Interviewer: A tryptophan sits in a loop at this site, with arginines nearby. What protein is it part of?

Designer: A Streptomyces transcriptional regulator, or possibly one domain of it. Every complex here is a computer model, so the structures and binding outcomes are predictions, not measurements.

Interviewer: The target sequence is: MLATRLSAMLPGVATVRVTLRDPRMGWPRIDASAHDEHGKRVRVSHAQSQVAARWIIRAHPEAGWQQSRAFNLRTAELDADGGR

The starting antibody Fv, numbered sequentially along each chain, is: VH: EVKLHQSGAELVNPGASVKISCKAPGYPNGFLYIEWVKQRPGHGLEWIGEIDVSYGSTNYNEKFKDKATFTADTSSNTAYMQLSSLTSDDSAVYYCAKDDFEYWGQGTTVTVSS VL: DIELTQSPSSMYASLGERVTITCKASQDVDDDLNWFQQKPGKSPKTLIYHASNLNDGVPSRFSGSGSGQDYSLIISSLEFEDMGIYYCLQSSEDPLTFGGGTKLELK

Predicted complex (target, then binder):
Amino acid sequence: MLATRLSAMLPGVATVRVTLRDPRMGWPRIDASAHDEHGKRVRVSHAQSQVAARWIIRAHPEAGWQQSRAFNLRTAELDADGGR
Amino acid sequence: EVKLHQSGAELVNPGASVKISCKAPGYPNGFLYIEWVKQRPGHGLEWIGEIDVSYGSTNYNEKFKDKATFTADTSSNTAYMQLSSLTSDDSAVYYCAKDDFEYWGQGTTVTVSS
Amino acid sequence: DIELTQSPSSMYASLGERVTITCKASQDVDDDLNWFQQKPGKSPKTLIYHASNLNDGVPSRFSGSGSGQDYSLIISSLEFEDMGIYYCLQSSEDPLTFGGGTKLELK
């Protein structure tokens, strides 16, 4: 469900990396980046990146977000650190 | 205050290479993009490309693909740009920036002598 | 490549005046349009990101508006420290491209 919705919104994207920025850097911010199946960055709009990140965060309430985490759109799995 | 620190000014001969560094202290997190920008006197700003410091993946503006080479040292949060086969057209101020241009380095002046 | 056309290329304005600088994109950039200020001898400073969001530490007299292809940077009441060159940047697609700049000088 989540992976299917994200794939429809983000064509060509294989993973989304998500981080919550340290509050000491100003307002808490959601950093998100999208990557294709080869690991190359795919430009997505700011609005789309924020929606995607919030959906991923909400779907994983027990995950920590102070490190970047990668959500794989093919497997629907959340990796612990940037999809290593 | 977040500050990016670039290496100092360079005066170089035509045909040589130069390597500019950009250190981004204070970000131990899992992703950090460094953008590289060229500014010539009387010209605007040109995006050269970007590097993901954590994973080393690069993305070049096609115009600069044969001119610039990006590398990074993840342990020191430092990105590098090497400019090769220098000509007078490469004389410029080069900036690094991070977090989609939210923070900028102080600039590095490269002067290619005649 | 997306072309950004800034208008005017230069202008003079008085202290306290409302200043509007425009940036027109050759295609829809979906609000991925940013504004920068560069003072003489200094690096650029980000004012506005994503069309309308004020960057930290930027005075509230600055604002951004627009959508699609047409964007504006607005200074509600010009101050002496606002002199410099203003640039827009699109981050919608590669290669990222800047506008040609707008030089703002006090009368």

Binder residues are marked VH or VL, and the best design so far is the template. Would VL E93->G + VL L96->F change binding? In CDR-L3, the glutamate has no steady contact and the leucine rests against target R43.

Designer: No, predicted binding is essentially the same, so the template stays. The phenylalanine also rests against target R43, suggesting room for either hydrophobic side chain, though VL D32 loses its hydrogen bond to the target H46 backbone.

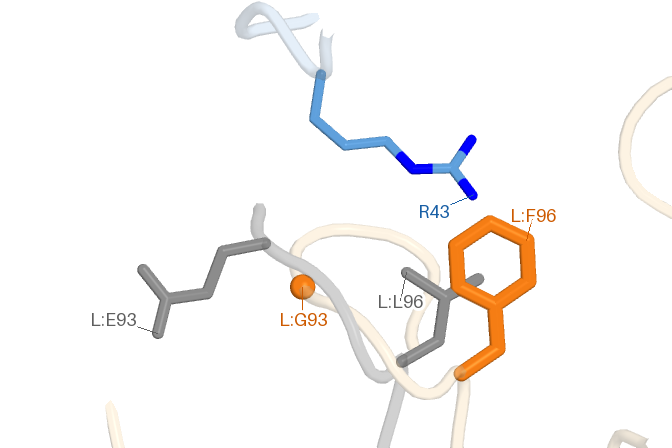
VL L96->F + VL E93->G by target R43, with old side chains gray, new ones orange and target residues blue. Only one of the repeated predictions is pictured each time, with dashes for its possible hydrogen bonds; the text follows the consensus of the predictions, so the two can differ.

Interviewer: Can you tell me whether VH Y33->R + VL D32->F improves or worsens binding? The tyrosine contacts target H35 and R41, and the aspartate makes that backbone bond.

Designer: It greatly worsens predicted binding, and no reliable pose emerges. Arginine may be repelled by the target's arginines, while phenylalanine's side chain cannot hydrogen-bond. Either could be responsible.

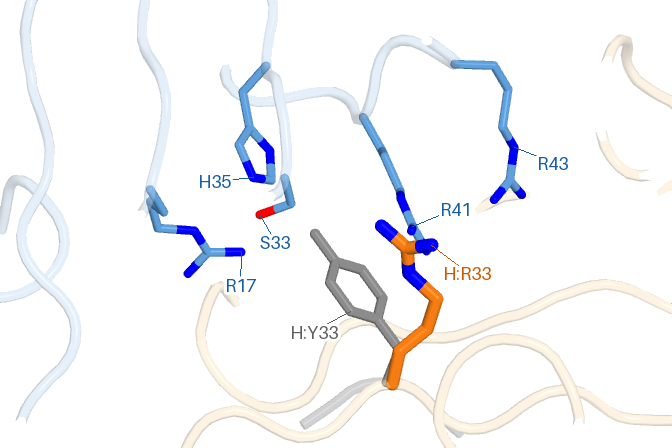
VH Y33->R laid onto the template's pose, by target R17, H35 and R41.

Interviewer: Does VH N29->S + VH F31->I disrupt association? In CDR-H1, the asparagine has no steady contact and the phenylalanine lies against target D31.

Designer: No, modelled association is about the same, and neither is kept. Serine meets target Q67, and isoleucine spreads across target R17, V18, T19, D31 and S68. The wider contact brings no evident gain.

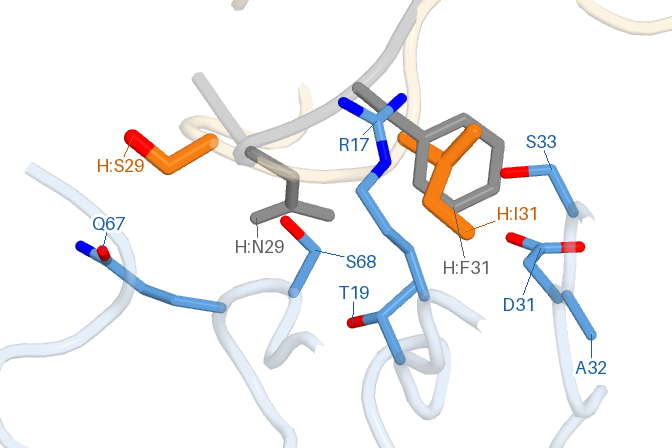
VH F31->I + VH N29->S by target T19, D31, Q67 and S68.

Interviewer: Would VH Y55->R + VL N55->Q make a difference? The CDR-H2 tyrosine leans on target R17, and the CDR-L2 asparagine has no steady partner.

Designer: Yes, predicted binding is stronger, and this becomes the template. The arginine lies along target R17 and R84 and forms a salt bridge with target D81, which plausibly outweighs the neighboring positive charges. The glutamine makes no steady contact. CDR-H1 also gains contacts with target T19, R21 and Q66.

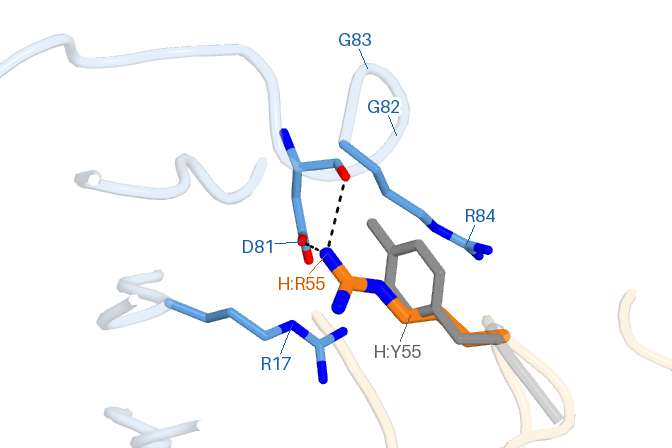
VH Y55->R by target R17, D81 and R84.

Interviewer: Is VH D52->Y + VL E93->Y an improvement or a setback? The aspartate forms a salt bridge with target R17, and the glutamate grazes target R43.

Designer: A large predicted setback, with no dependable pose. Both substitutions remove negative charge facing arginines, and I suspect the lost salt bridge matters more.

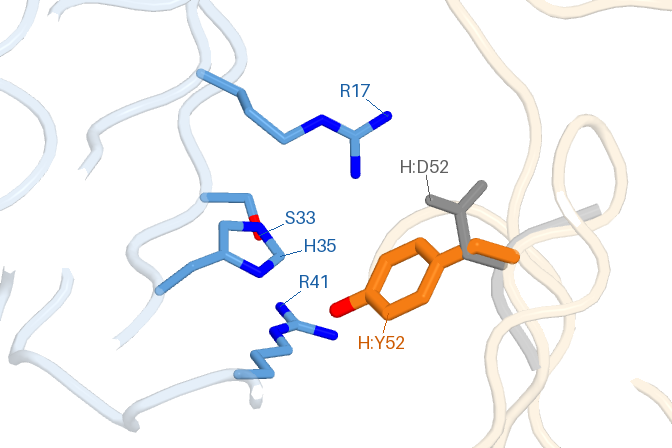
VH D52->Y laid onto the template's pose, by target R17, S33 and H35.

Interviewer: Does VL D30->S + VL S92->N disrupt association? The CDR-L1 aspartate hydrogen-bonds to target S45, and the CDR-L3 serine just brushes target R43.

Designer: No, the models favor association, and both substitutions enter the template. Serine only skims target S45, and asparagine skims target R43 and S45. Elsewhere, VH K98 and VH D99 no longer sit near like charges, but VH Y33 loses a hydrogen bond. The contacts don't clearly explain the gain.

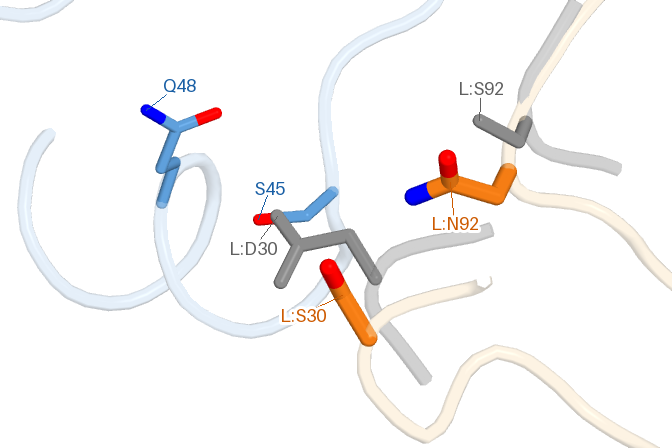
VL D30->S + VL S92->N by target S45 and Q48.

Interviewer: Would VH F31->K + VH D52->E alter binding? The phenylalanine now covers target R17, T19, D31, A32 and S33, and the aspartate pairs with target R17.

Designer: Yes, predicted binding is far weaker. Lysine hardly reaches target D31, and glutamate keeps the charge but loses the salt bridge. Shape and reach seem to matter as well as charge.

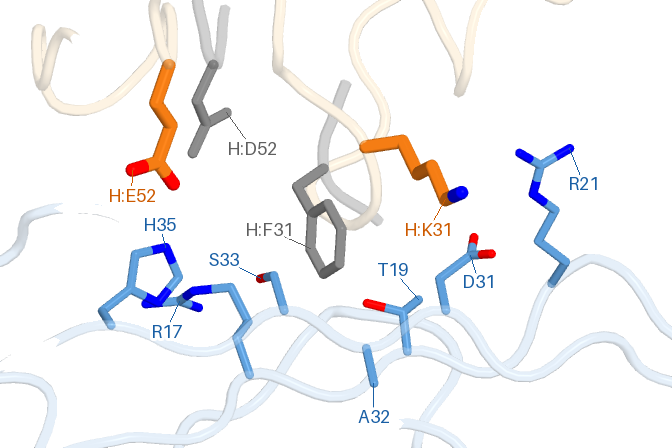
VH F31->K + VH D52->E by target R17, D31 and H35.

Interviewer: Does VH N29->R + VH E35->Y help or hurt? The asparagine contacts target Q66 and Q67 and hydrogen-bonds to the backbone at target L20 and S68. The glutamate grazes target R41.

Designer: Neither; the prediction looks neutral, so the template stands. Arginine makes only glancing contacts, while tyrosine hydrogen-bonds to target R41. A loss and a gain may cancel.

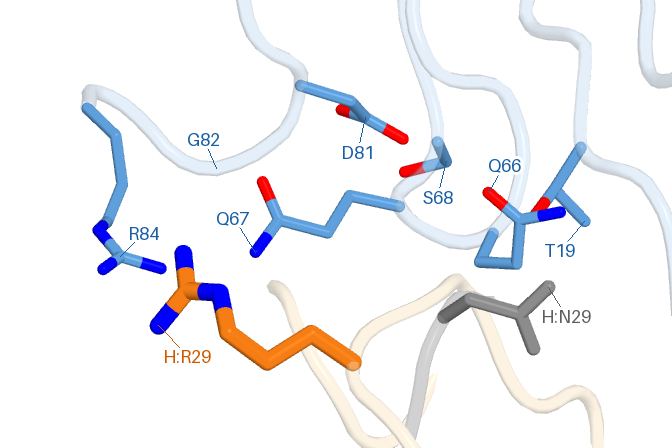
VH N29->R by target T19, Q66, Q67 and S68.

Interviewer: Does VH Y27->M + VH N29->P disrupt association? The tyrosine lies against target R21 and hydrogen-bonds to it, and the asparagine has the contacts just described.

Designer: Yes, modelled association is weaker. Neither replacement holds a steady contact. Methionine lacks the ring and hydroxyl, and proline lacks a backbone NH and may reshape the loop.

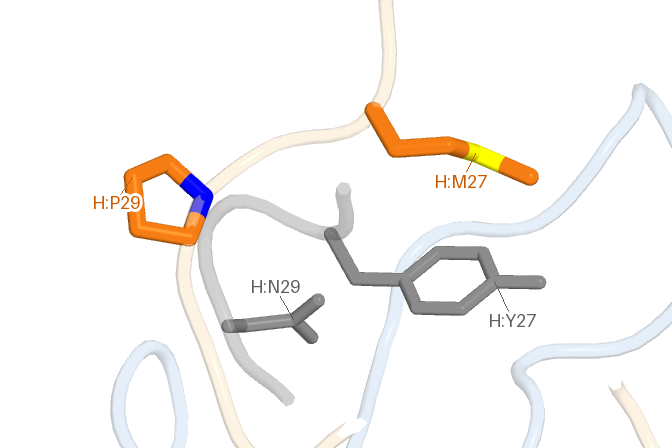
VH N29->P + VH Y27->M, with the old binder laid onto the new pose and no target residue near enough to draw.

Interviewer: Would VH R55->M + VL D32->N change binding? The arginine lies on target R17 and pairs with target D81. The aspartate touches target S45 and bonds to the target H46 backbone.

Designer: Yes, it is predicted to bind far more weakly. Asparagine preserves the aspartate's contacts, whereas methionine loses the salt bridge and only brushes target R17. That points toward the VH substitution, without isolating it.

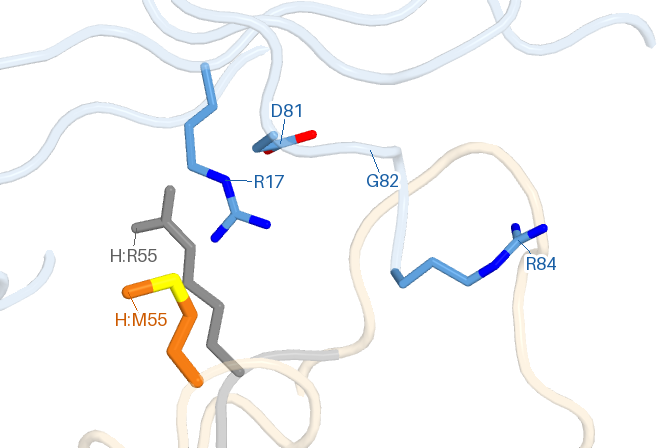
VH R55->M by target R17, D81 and R84.

Interviewer: Can you tell me how VH F31->T + VL D32->E fares? The ring covers its patch around target D31, and the aspartate engages target S45 and H46.

Designer: Far worse, by prediction. Glutamate retains those contacts, but threonine finds no steady partner. The pose shifts and neighboring CDR-H1 contacts vanish, so the ring may help seat the whole loop.

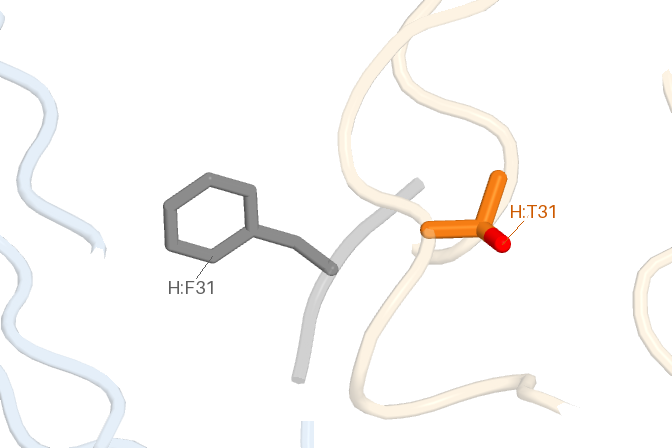
VH F31->T, with the old binder laid onto the new pose and no target residue near enough to draw.

Interviewer: Does VH F31->P + VH R55->T disrupt association? It replaces that same ring and the partner of target D81.

Designer: Yes, computed association weakens. Proline touches only target R17, threonine has no steady contact, and the binder shifts, separating VH Y27 from target R21. Both replacements are probably too short to span the old contacts.

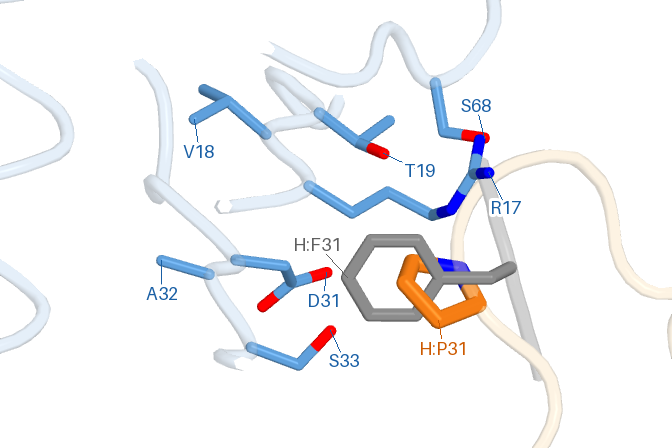
VH F31->P by target R17, T19 and D31.

Interviewer: Would VH F31->Y + VL S30->T bind any differently? The phenylalanine covers the same patch, and the serine skims target S45.

Designer: Yes, far more weakly in the model. Threonine behaves much like serine. Tyrosine hydrogen-bonds to target R41 and keeps target D31 and S33, but leaves target R17, T19 and A32. Its hydroxyl may pull the ring out of place.

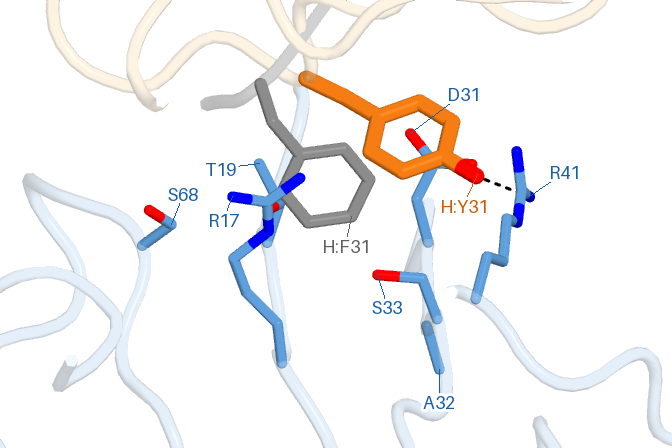
VH F31->Y by target R17, D31, S33 and R41.

Interviewer: Does VH Y27->D + VH N59->W improve or worsen binding? The tyrosine engages target R21, and the CDR-H2 asparagine lightly touches target K40 and R43.

Designer: Predicted binding is much worse, and the pose becomes uncertain. Aspartate could complement an arginine but gives up the ring's surface, and tryptophan may be too bulky. I can't separate the two.

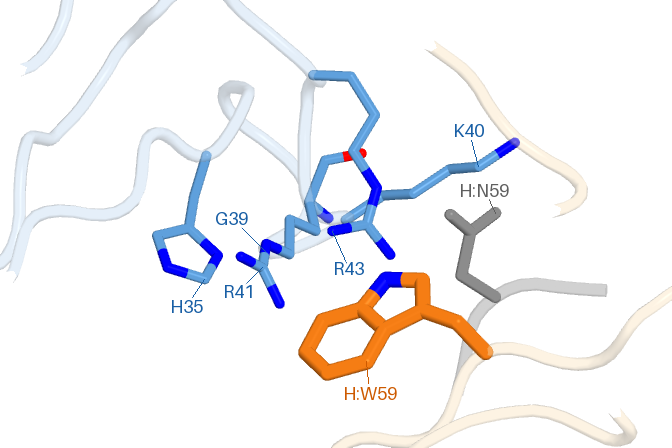
VH N59->W by target K40, R41 and R43.

Interviewer: Does VH D100->K + VH E102->A disrupt association? In CDR-H3, the aspartate grazes target R41 and R43, and the glutamate forms a salt bridge with target R29.

Designer: No, association is predicted to improve, and this becomes the template. Lysine pairs with target D31 and hydrogen-bonds to target H46 and S49. Both new residues lie against target W27, the loop tryptophan. Lysine's hydrocarbon stem and alanine's methyl probably suit that ring better than carboxylates do. VH V2 also meets target M25, while VH Y27 lets go of target R21.

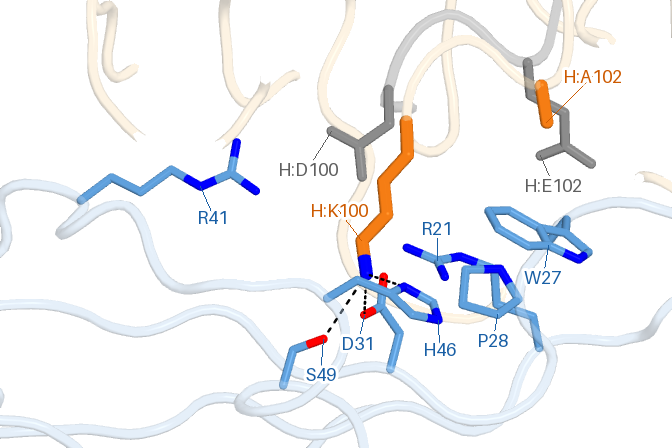
VH D100->K + VH E102->A by target W27, D31, H46 and S49.

Interviewer: Would VH Y33->Q + VH D52->W change binding? The tyrosine now hydrogen-bonds to target R17, S33 and H35 and leans on target R41. The aspartate still pairs with target R17.

Designer: Yes, predicted binding is far weaker, with no trustworthy pose. Together they probably dismantle the polar network around target R17.

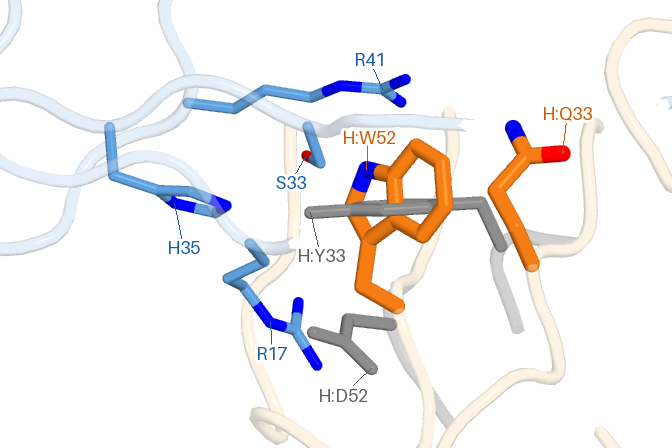
VH Y33->Q + VH D52->W laid onto the template's pose, by target R17, S33, H35 and R41.

Interviewer: Does VH E50->S + VH D99->H help or hurt? The glutamate pairs with target R41 and R43. The aspartate pairs with target R21, touches target G26 and bonds to the target W27 backbone.

Designer: It hurts predicted binding badly, and the model finds no convincing placement. Neither replacement is negatively charged, so those arginines presumably lose their salt bridges.

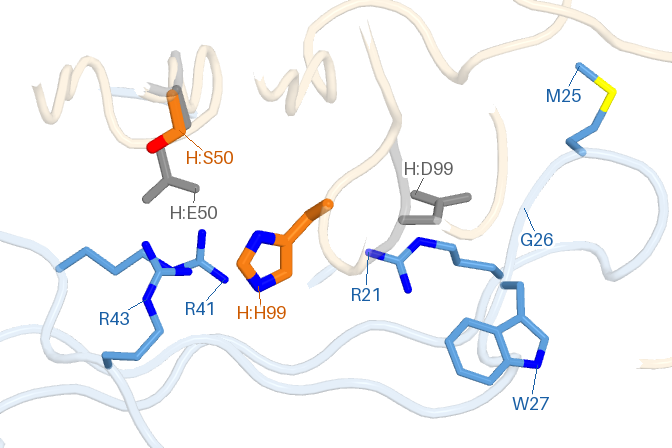
VH D99->H + VH E50->S laid onto the template's pose, by target R21, W27, R41 and R43.

Interviewer: Does VH F31->Y + VH D52->S disrupt association? The phenylalanine's patch now includes target V18, and its backbone bonds to target R21. The aspartate pairs with target R17.

Designer: Yes, severely in the prediction, leaving no credible pose. Serine cannot form the salt bridge, and tyrosine may again sit poorly.

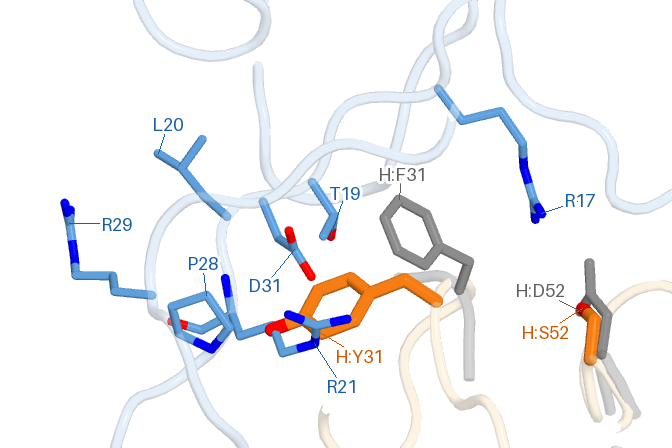
VH F31->Y + VH D52->S laid onto the template's pose, by target R17, T19, R21 and D31.

Interviewer: Which design comes out best overall?

Designer: The one carrying VH Y55->R + VL N55->Q, VL D30->S + VL S92->N, and VH D100->K + VH E102->A. Its predicted binding is far better than the starting design's, and its interface is modelled with confidence.

Its sequence is: VH: EVKLHQSGAELVNPGASVKISCKAPGYPNGFLYIEWVKQRPGHGLEWIGEIDVSRGSTNYNEKFKDKATFTADTSSNTAYMQLSSLTSDDSAVYYCAKDKFAYWGQGTTVTVSS VL: DIELTQSPSSMYASLGERVTITCKASQDVSDDLNWFQQKPGKSPKTLIYHASNLQDGVPSRFSGSGSGQDYSLIISSLEFEDMGIYYCLQSNEDPLTFGGGTKLELK

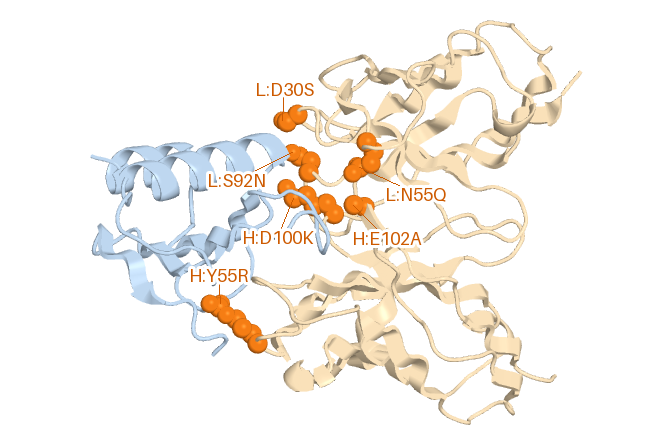
The whole final complex, target pale blue and binder pale orange, with side chains that differ from the start as orange spheres.

Interviewer: What does this target want from a binder?

Designer: Substitutions come in pairs, so individual roles are inferred. The predictions favor acids facing its arginines: VH D52 for target R17, VH D99 for target R21, VH E50 for target R41 and R43, and VL D94 for target R43. They favor long basic side chains that reach its acids: VH R55 for target D81 and VH K100 for target D31.

They also favor surrounding target W27, here with VH K100, VH A102, VH Y103, VL Y49 and VL Q55. VH F31 supplies a hydrophobic ring across the strands, VH Y33 a ring that hydrogen-bonds, and VL D32 a polar group for the target H46 backbone.

The models argue against removing those salt bridges or replacing VH Y33. Every variant changing VH D52 fares far worse, even with glutamate. At VH position 31, isoleucine appears tolerated in the starting design, but lysine, threonine, proline and tyrosine look best avoided.